Engineer: The target is molybdenum cofactor biosynthesis protein MoaE from a Dehalococcoidia bacterium: MLIRVTSEQLHPQEAIDAVRQNEAGAIDVFLGIVRNSNKGRAVNHLVYEAYPSMAEKTMLELAEEAVERFDLTGSAVLHRTGRLEIGETSLLVAVSAGHRAATFEAGHWLVNEIKRRVPVWKKEVWADGEEWIEGPESLGIERAPASIQDS

The starting nanobody, numbered sequentially, is: EVQLVESGGGLVQPGGSLRLSCAASGRTSGVIAMGWYRQAPGKGRELVAGINARSGITGYADSVKGRFTISRDNAKNTLYLQMNSLRPEDTAVYYCAFLSSYEEGGGIYRKVYWGQGTLVTVSS

This is the structural model for those sequences.
Amino acid sequence: MLIRVTSEQLHPQEAIDAVRQNEAGAIDVFLGIVRNSNKGRAVNHLVYEAYPSMAEKTMLELAEEAVERFDLTGSAVLHRTGRLEIGETSLLVAVSAGHRAATFEAGHWLVNEIKRRVPVWKKEVWADGEEWIEGPESLGIERAPASIQDS
Amino acid sequence: EVQLVESGGGLVQPGGSLRLSCAASGRTSGVIAMGWYRQAPGKGRELVAGINARSGITGYADSVKGRFTISRDNAKNTLYLQMNSLRPEDTAVYYCAFLSSYEEGGGIYRKVYWGQGTLVTVSS
Repeated sequence: MLIRVTSEQLHPQEAIDAVRQNEAGAIDVFLGIVRNSNKGRAVNHLVYEAYPSMAEKTMLELAEEAVERFDLTGSAVLHRTGRLEIGETSLLVAVSAGHRAATFEAGHWLVNEIKRRVPVWKKEVWADGEEWIEGPESLGIERAPASIQDS
Repeated sequence: EVQLVESGGGLVQPGGSLRLSCAASGRTSGVIAMGWYRQAPGKGRELVAGINARSGITGYADSVKGRFTISRDNAKNTLYLQMNSLRPEDTAVYYCAFLSSYEEGGGIYRKVYWGQGTLVTVSS
């Protein structure tokens, strides 16, 4: 079981190695990556914030629930914090099981439950402003003079 | 929809204390975490303290650890920030924020609800 919230780059091979077991016939890996656009705006970068002790506790609970629910042989959940550029990985999930069907089902379930339960805040930064999301509403944040803010 | 109203801000001397309150109304199902942000003049908004809605586990920015305490009263749908040993650098507008999930069209999405902010000024 590998659980980590970190400001450092996520490495898919680390998660793969953590869930590799001799009795596993399949590994499934999900990468949540930063896109260059959202809702018609060109995204400059993302900022993720979390307190590791708070977020890792929920991630561990979910990973343990996934193992029990889907009879997994291994589970790994990693989330990156701080500033992420386009193309960088924010979320890394790996699961292993005896057969492939369980890995696909567990991966989908686990990513959904991470979205439902893990306390990580995301800010999208555009050329003309910034907003805490997922969702369009936030307080009106005044643009920095260069139309891009790092916080 | 969740509506948040902060109160408890004001003028206080260095070393003093204040307790901020955030009254929540509306639908609170799907709340993942609650927190306090602050924004000093000319600065970006920063997360100061958070609490997990399910577990009650808390987290704090290093700059306030040991001085600030986040807590909640679920019966009153109210979030608190107890601020002790206040310093001039704590001067900011403090915002209550609720992080929620919701489902729409088969997808799972997140939304942050914000209060209007309450001004805390630490000055002699």

Analyst: All structures and binding effects here are computed predictions, not measurements.

Engineer: What happens when binder isoleucine 32 goes to valine?

Analyst: That is expected to hurt. In CDR1, Ile32 lies against target Arg116, Arg117, Val118 and Pro119. Valine keeps only Arg117 and Pro119, probably because it is shorter. The starting design remains the template.

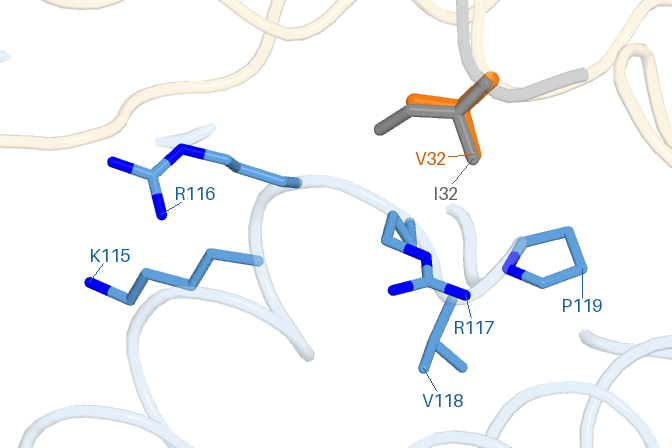
Isoleucine 32 to valine near target Arg116 to Pro119, with the old side chain gray, the new one orange and target residues blue. Only one of the repeated predictions is pictured each time, with dashes for its possible hydrogen bonds; the description keeps to bonds found in a majority of the models.

Engineer: And tyrosine 102 to asparagine, in CDR3?

Analyst: The modelled interaction gets weaker, so the template stays. Tyr102 only grazes target Glu134 and Gly135, and asparagine makes no lasting contact. The binder shifts: its Ser101 gains a hydrogen bond to the target's Lys115 backbone, but its Ile32 leaves Val118 and Pro119. The cost may be indirect.

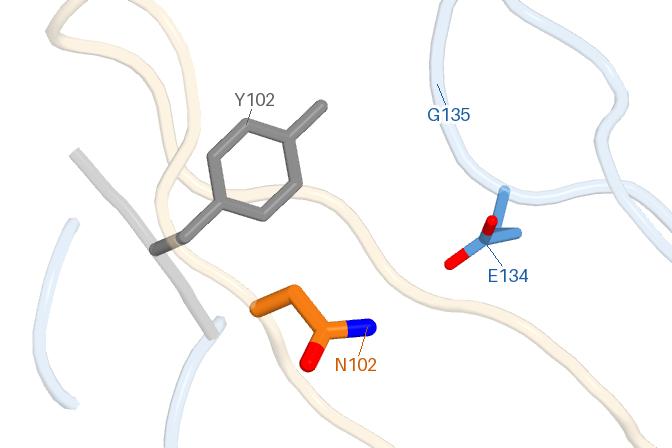
Tyrosine 102 to asparagine, with target Glu134 and Gly135.

Engineer: What about leucine 99 to phenylalanine, in the same loop?

Analyst: It is expected to hurt, and is dropped. Leucine touches target Pro119 and Trp121, phenylalanine only Trp121. The ring seems to fit poorly: the binder moves, its Ile32 loses Val118 and Pro119, and its Leu47 loses a backbone hydrogen bond to target Tyr51.

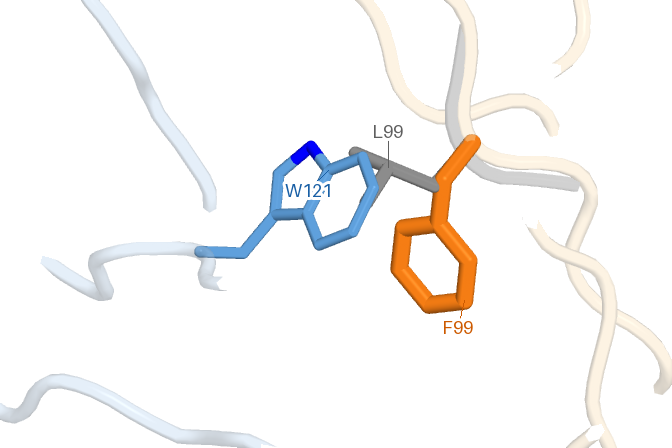
Leucine 99 to phenylalanine beside target Trp121, with the old binder laid onto the new pose.

Engineer: Suppose glycine 50 goes to aspartate and isoleucine 108 to arginine.

Analyst: The modelled interaction gets much weaker, and neither is kept. In the template, CDR2's Gly50 skims target Tyr51 and Met54, while CDR3's Ile108 rests on Asn112, Lys115 and Arg116. The variant has no reliable pose. Burying aspartate or putting arginine among positive residues could each be responsible.

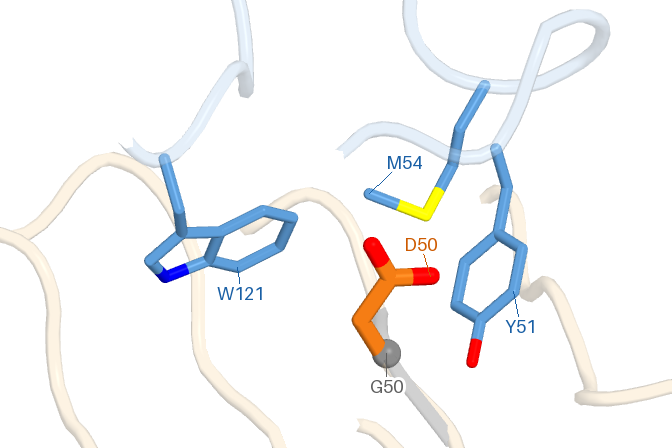
Glycine 50 to aspartate, laid onto the earlier pose near target Tyr51, Met54 and Trp121.

Engineer: How does serine 101 to glycine fare with tyrosine 102 to glutamine?

Analyst: Together they are expected to hurt badly, leaving the template unchanged. Ser101's contact with target Arg116 disappears, as does Tyr102's light touch on Glu134 and Gly135, and the pose moves. Glycine may loosen CDR3, though this step cannot separate the edits.

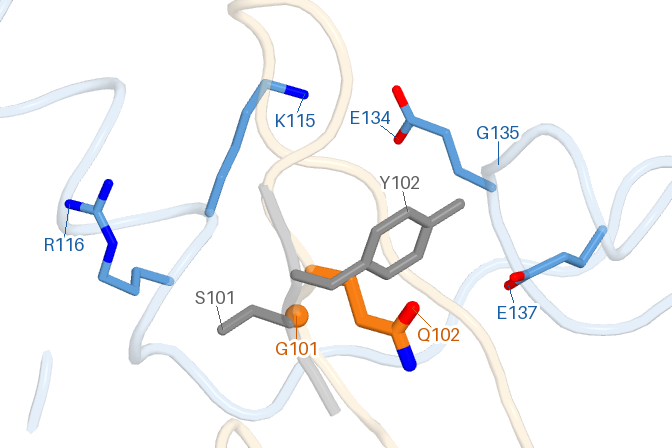
Serine 101 to glycine and tyrosine 102 to glutamine, with target Lys115, Arg116, Glu134 and Gly135.

Engineer: Take isoleucine 57 to aspartate with isoleucine 108 to valine.

Analyst: The modelled interaction is about the same, so the template stands. In CDR2, Asp57 gives up isoleucine's contact with target Met54 but adds a salt bridge to target Lys57. Val108 keeps Asn112, Lys115 and Arg116. As the binder shifts, its Glu104 pairs with target Lys39 and its Ser101 leaves Arg116. Gains and losses may cancel.

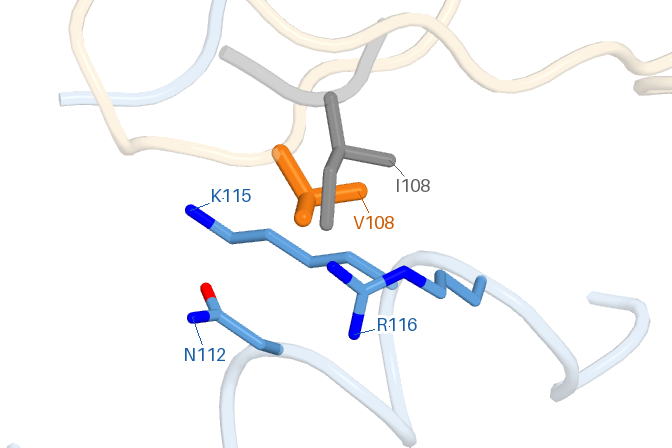
Isoleucine 108 to valine against target Asn112, Lys115 and Arg116.

Engineer: What of isoleucine 32 to tyrosine plus leucine 99 to serine?

Analyst: That pair is expected to hurt greatly and is discarded. The pose changes, with Tyr32 keeping target Arg117, Val118 and Pro119 but losing Arg116. Ser99 hydrogen-bonds to target Trp121 in place of leucine's packing on that residue and Pro119. A polar bond may be poor compensation for nonpolar contact, although tyrosine could also contribute.

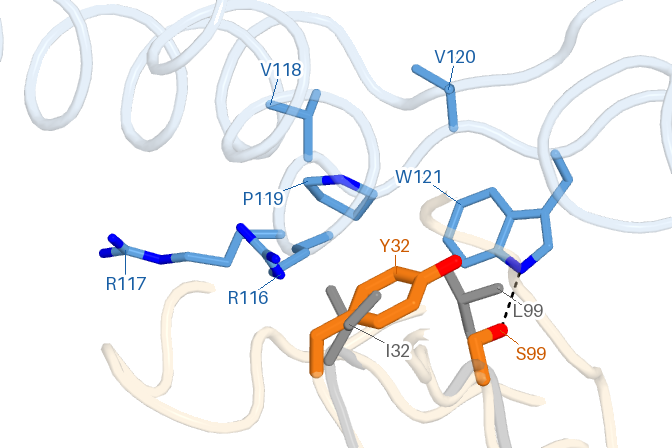
Isoleucine 32 to tyrosine and leucine 99 to serine along target Arg116 to Trp121, with the old binder laid onto the new pose.

Engineer: And leucine 99 to histidine alone?

Analyst: The modelled interaction weakens, and leucine stays. Histidine holds target Trp121 but misses Pro119, while binder Ile32 slips off Arg116, Val118 and Pro119. All three replacements at 99 lose the proline, suggesting that leucine's shape suits this spot.

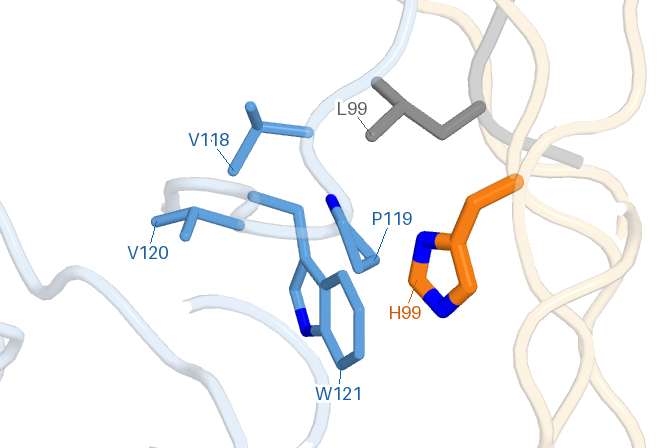
Leucine 99 to histidine, with target Val118 to Trp121.

Engineer: What comes of glycine 59 to tryptophan with tyrosine 102 to arginine?

Analyst: This step is expected to help, and both edits enter the template. In CDR2, Gly59 hardly reaches target Tyr51 and Met54, whereas tryptophan lays its broad ring against Tyr51 and Pro52. Arg102 has no stable target contact.

The binder resettles. Its Ala33 meets Tyr51, its Tyr37 hydrogen-bonds to Trp121 and its Trp114 reaches Pro145. Its Leu47 and Val48 lose their backbone bonds to Tyr51, and its Ile32 loses Val118. The new aromatic packing is a plausible cause, but neither edit is tested alone.

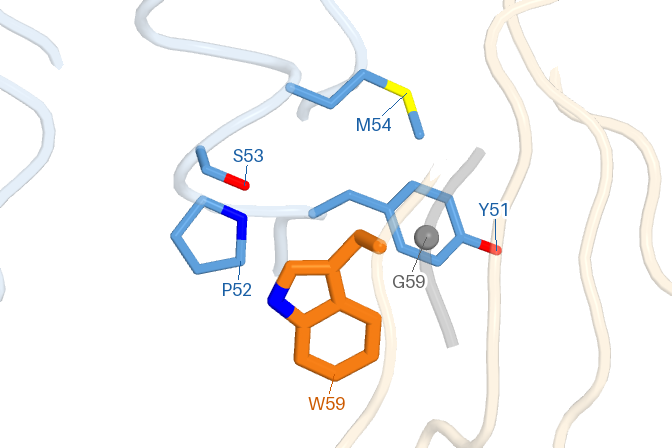
Glycine 59 to tryptophan beside target Tyr51, Pro52 and Met54.

Engineer: On that template, what about asparagine 52 to aspartate and glutamate 103 to aspartate?

Analyst: The modelled interaction becomes far weaker, so both are dropped. CDR2 position 52 still touches target Met54, and CDR3 position 103 still forms a salt bridge with Arg116. The binder moves, gaining polar contacts such as its Arg54 with target Glu61, while its Ile32 loses Pro119 and its Ala33 loses Tyr51. Lost packing may matter, but the contacts don't readily explain so large a drop.

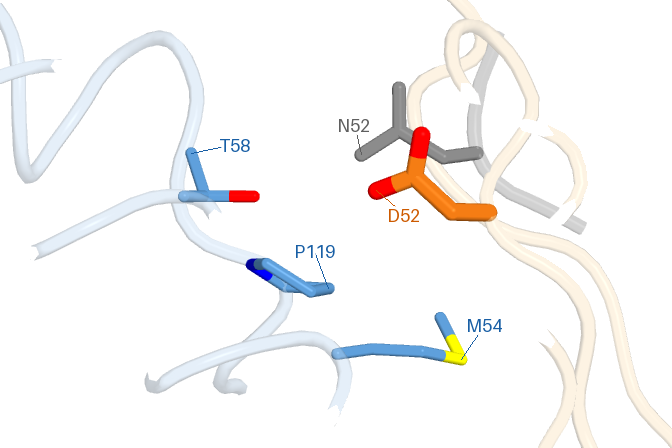
Asparagine 52 to aspartate, with target Met54, Thr58 and Pro119.

Engineer: How about alanine 33 to serine, in CDR1?

Analyst: Serine is expected to help, and it joins the template. It sits against target Tyr51 just as alanine does, and binder Trp114 loses Pro145. The contacts leave this gain unexplained.

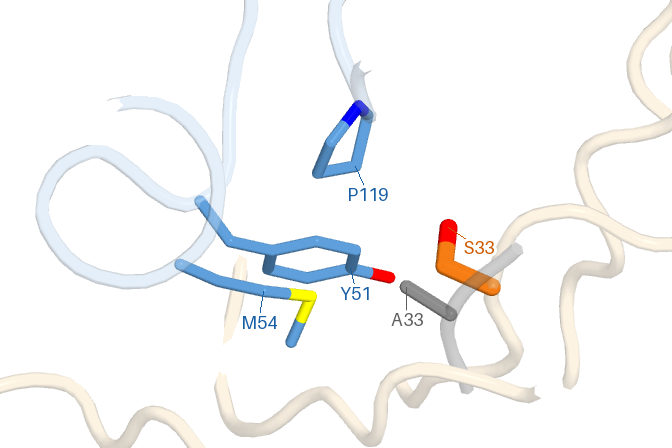
Alanine 33 to serine near target Tyr51, Met54 and Pro119.

Engineer: And from there, serine 33 to methionine?

Analyst: The modelled interaction gets much weaker, so serine stays. Methionine reaches beyond target Tyr51 to Met54, Pro119 and Trp121, yet neighbouring binder Ile32 loses Arg116 and Pro119. The long side chain probably crowds a site that suits small ones, despite touching more of the target.

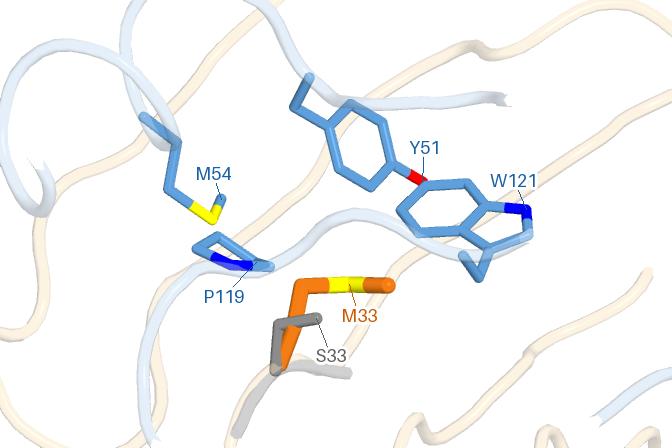
Serine 33 to methionine among target Tyr51, Met54, Pro119 and Trp121.

Engineer: What does isoleucine 32 to leucine do with tyrosine 109 to histidine?

Analyst: They are expected to hurt considerably, and the template holds. Leu32 keeps target Arg116 and Arg117 but loses Pro119. In CDR3, His109 lacks tyrosine's contact with target Glu134. The pose shifts, and binder Val112 leaves Trp132. Altered branching at 32 or the smaller ring at 109 could be the cause.

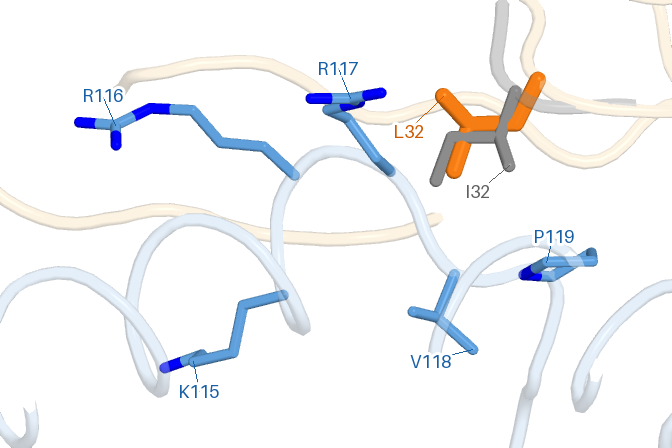
Isoleucine 32 to leucine, with target Arg116, Arg117 and Pro119.

Engineer: Consider serine 101 to arginine with tyrosine 113 to proline.

Analyst: The modelled interaction weakens sharply, and neither carries forward. In the template, Ser101 touches target Arg116, while CDR3's Tyr113 has no persistent target contact. The variant cannot be placed with confidence. Arginine might repel Arg116, or proline might distort the loop's base.

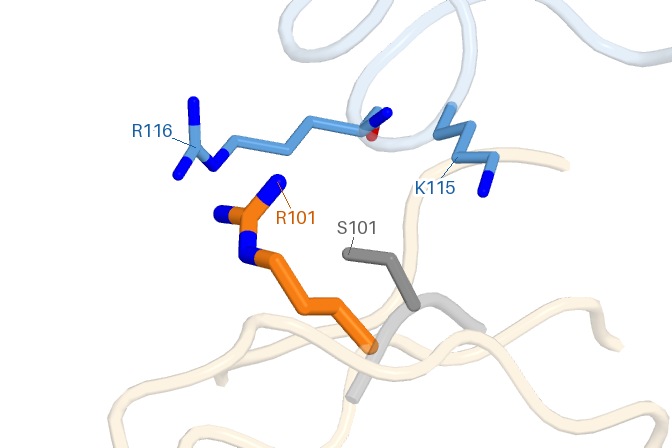
Serine 101 to arginine, laid onto the earlier pose near target Lys115 and Arg116.

Engineer: And valine 112 to aspartate, in CDR3?

Analyst: That is expected to hurt severely, so valine stays. It nestles against target Trp121 and Trp132, and with aspartate no dependable pose emerges. Burying a charge against two aromatic rings is probably costly.

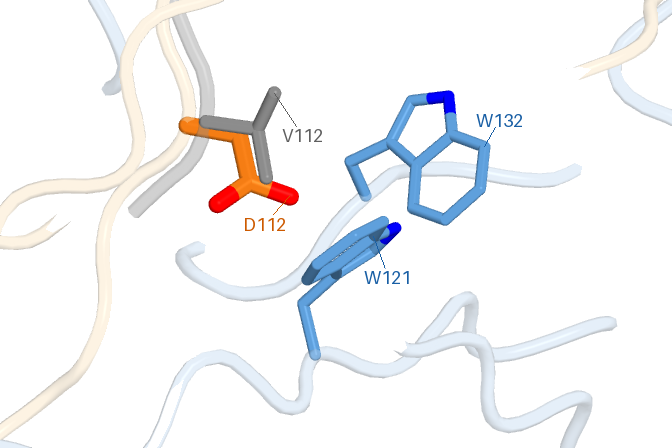
Valine 112 to aspartate, laid onto the earlier pose beside target Trp121 and Trp132.

Engineer: Which design comes out best overall?

Analyst: The one with glycine 59 to tryptophan, tyrosine 102 to arginine and alanine 33 to serine. Its modelled interaction is stronger than the start's, and its interface is confidently predicted.

Its sequence is: EVQLVESGGGLVQPGGSLRLSCAASGRTSGVISMGWYRQAPGKGRELVAGINARSGITWYADSVKGRFTISRDNAKNTLYLQMNSLRPEDTAVYYCAFLSSREEGGGIYRKVYWGQGTLVTVSS

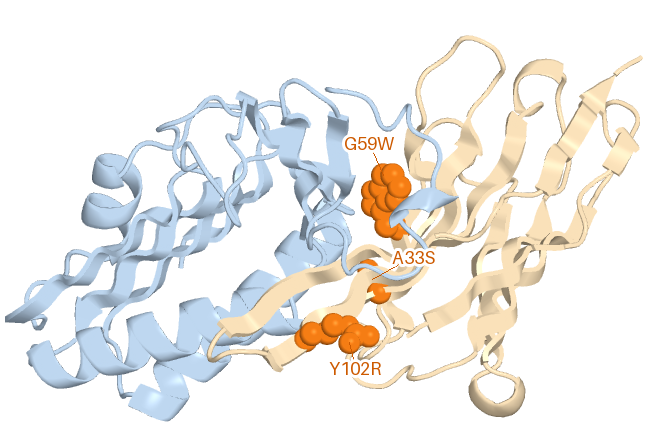
The final complex, with the target pale blue, the binder pale orange and side chains that differ from the start as orange spheres.

Engineer: So what does this target want from a binder?

Analyst: The predictions favor nonpolar cover for target Pro119, Trp121 and Trp132, supplied by binder Ile32, Leu99 and Val112, with framework Tyr37, Leu47 and Trp114 alongside. At target Tyr51 they favor a small residue at binder position 33, preferably serine, and tryptophan at 59, with the caveat that it arrives together with Arg102.

Around the target's positive Lys115 and Arg116, the best design keeps Ser101, a salt bridge from Glu103 and packing from Ile108, while its Arg110 hydrogen-bonds to the backbone of target Val118 and Val120. Binder positions 57 and 108 appear to tolerate aspartate and valine as a pair.

The predictions argue against shortening Ile32, rings at 99, bulk at 33 and a negative charge at 112. Less certainly, since these come from paired edits, they also disfavor adding arginine at 101 or 108, beside the target's own positive charges.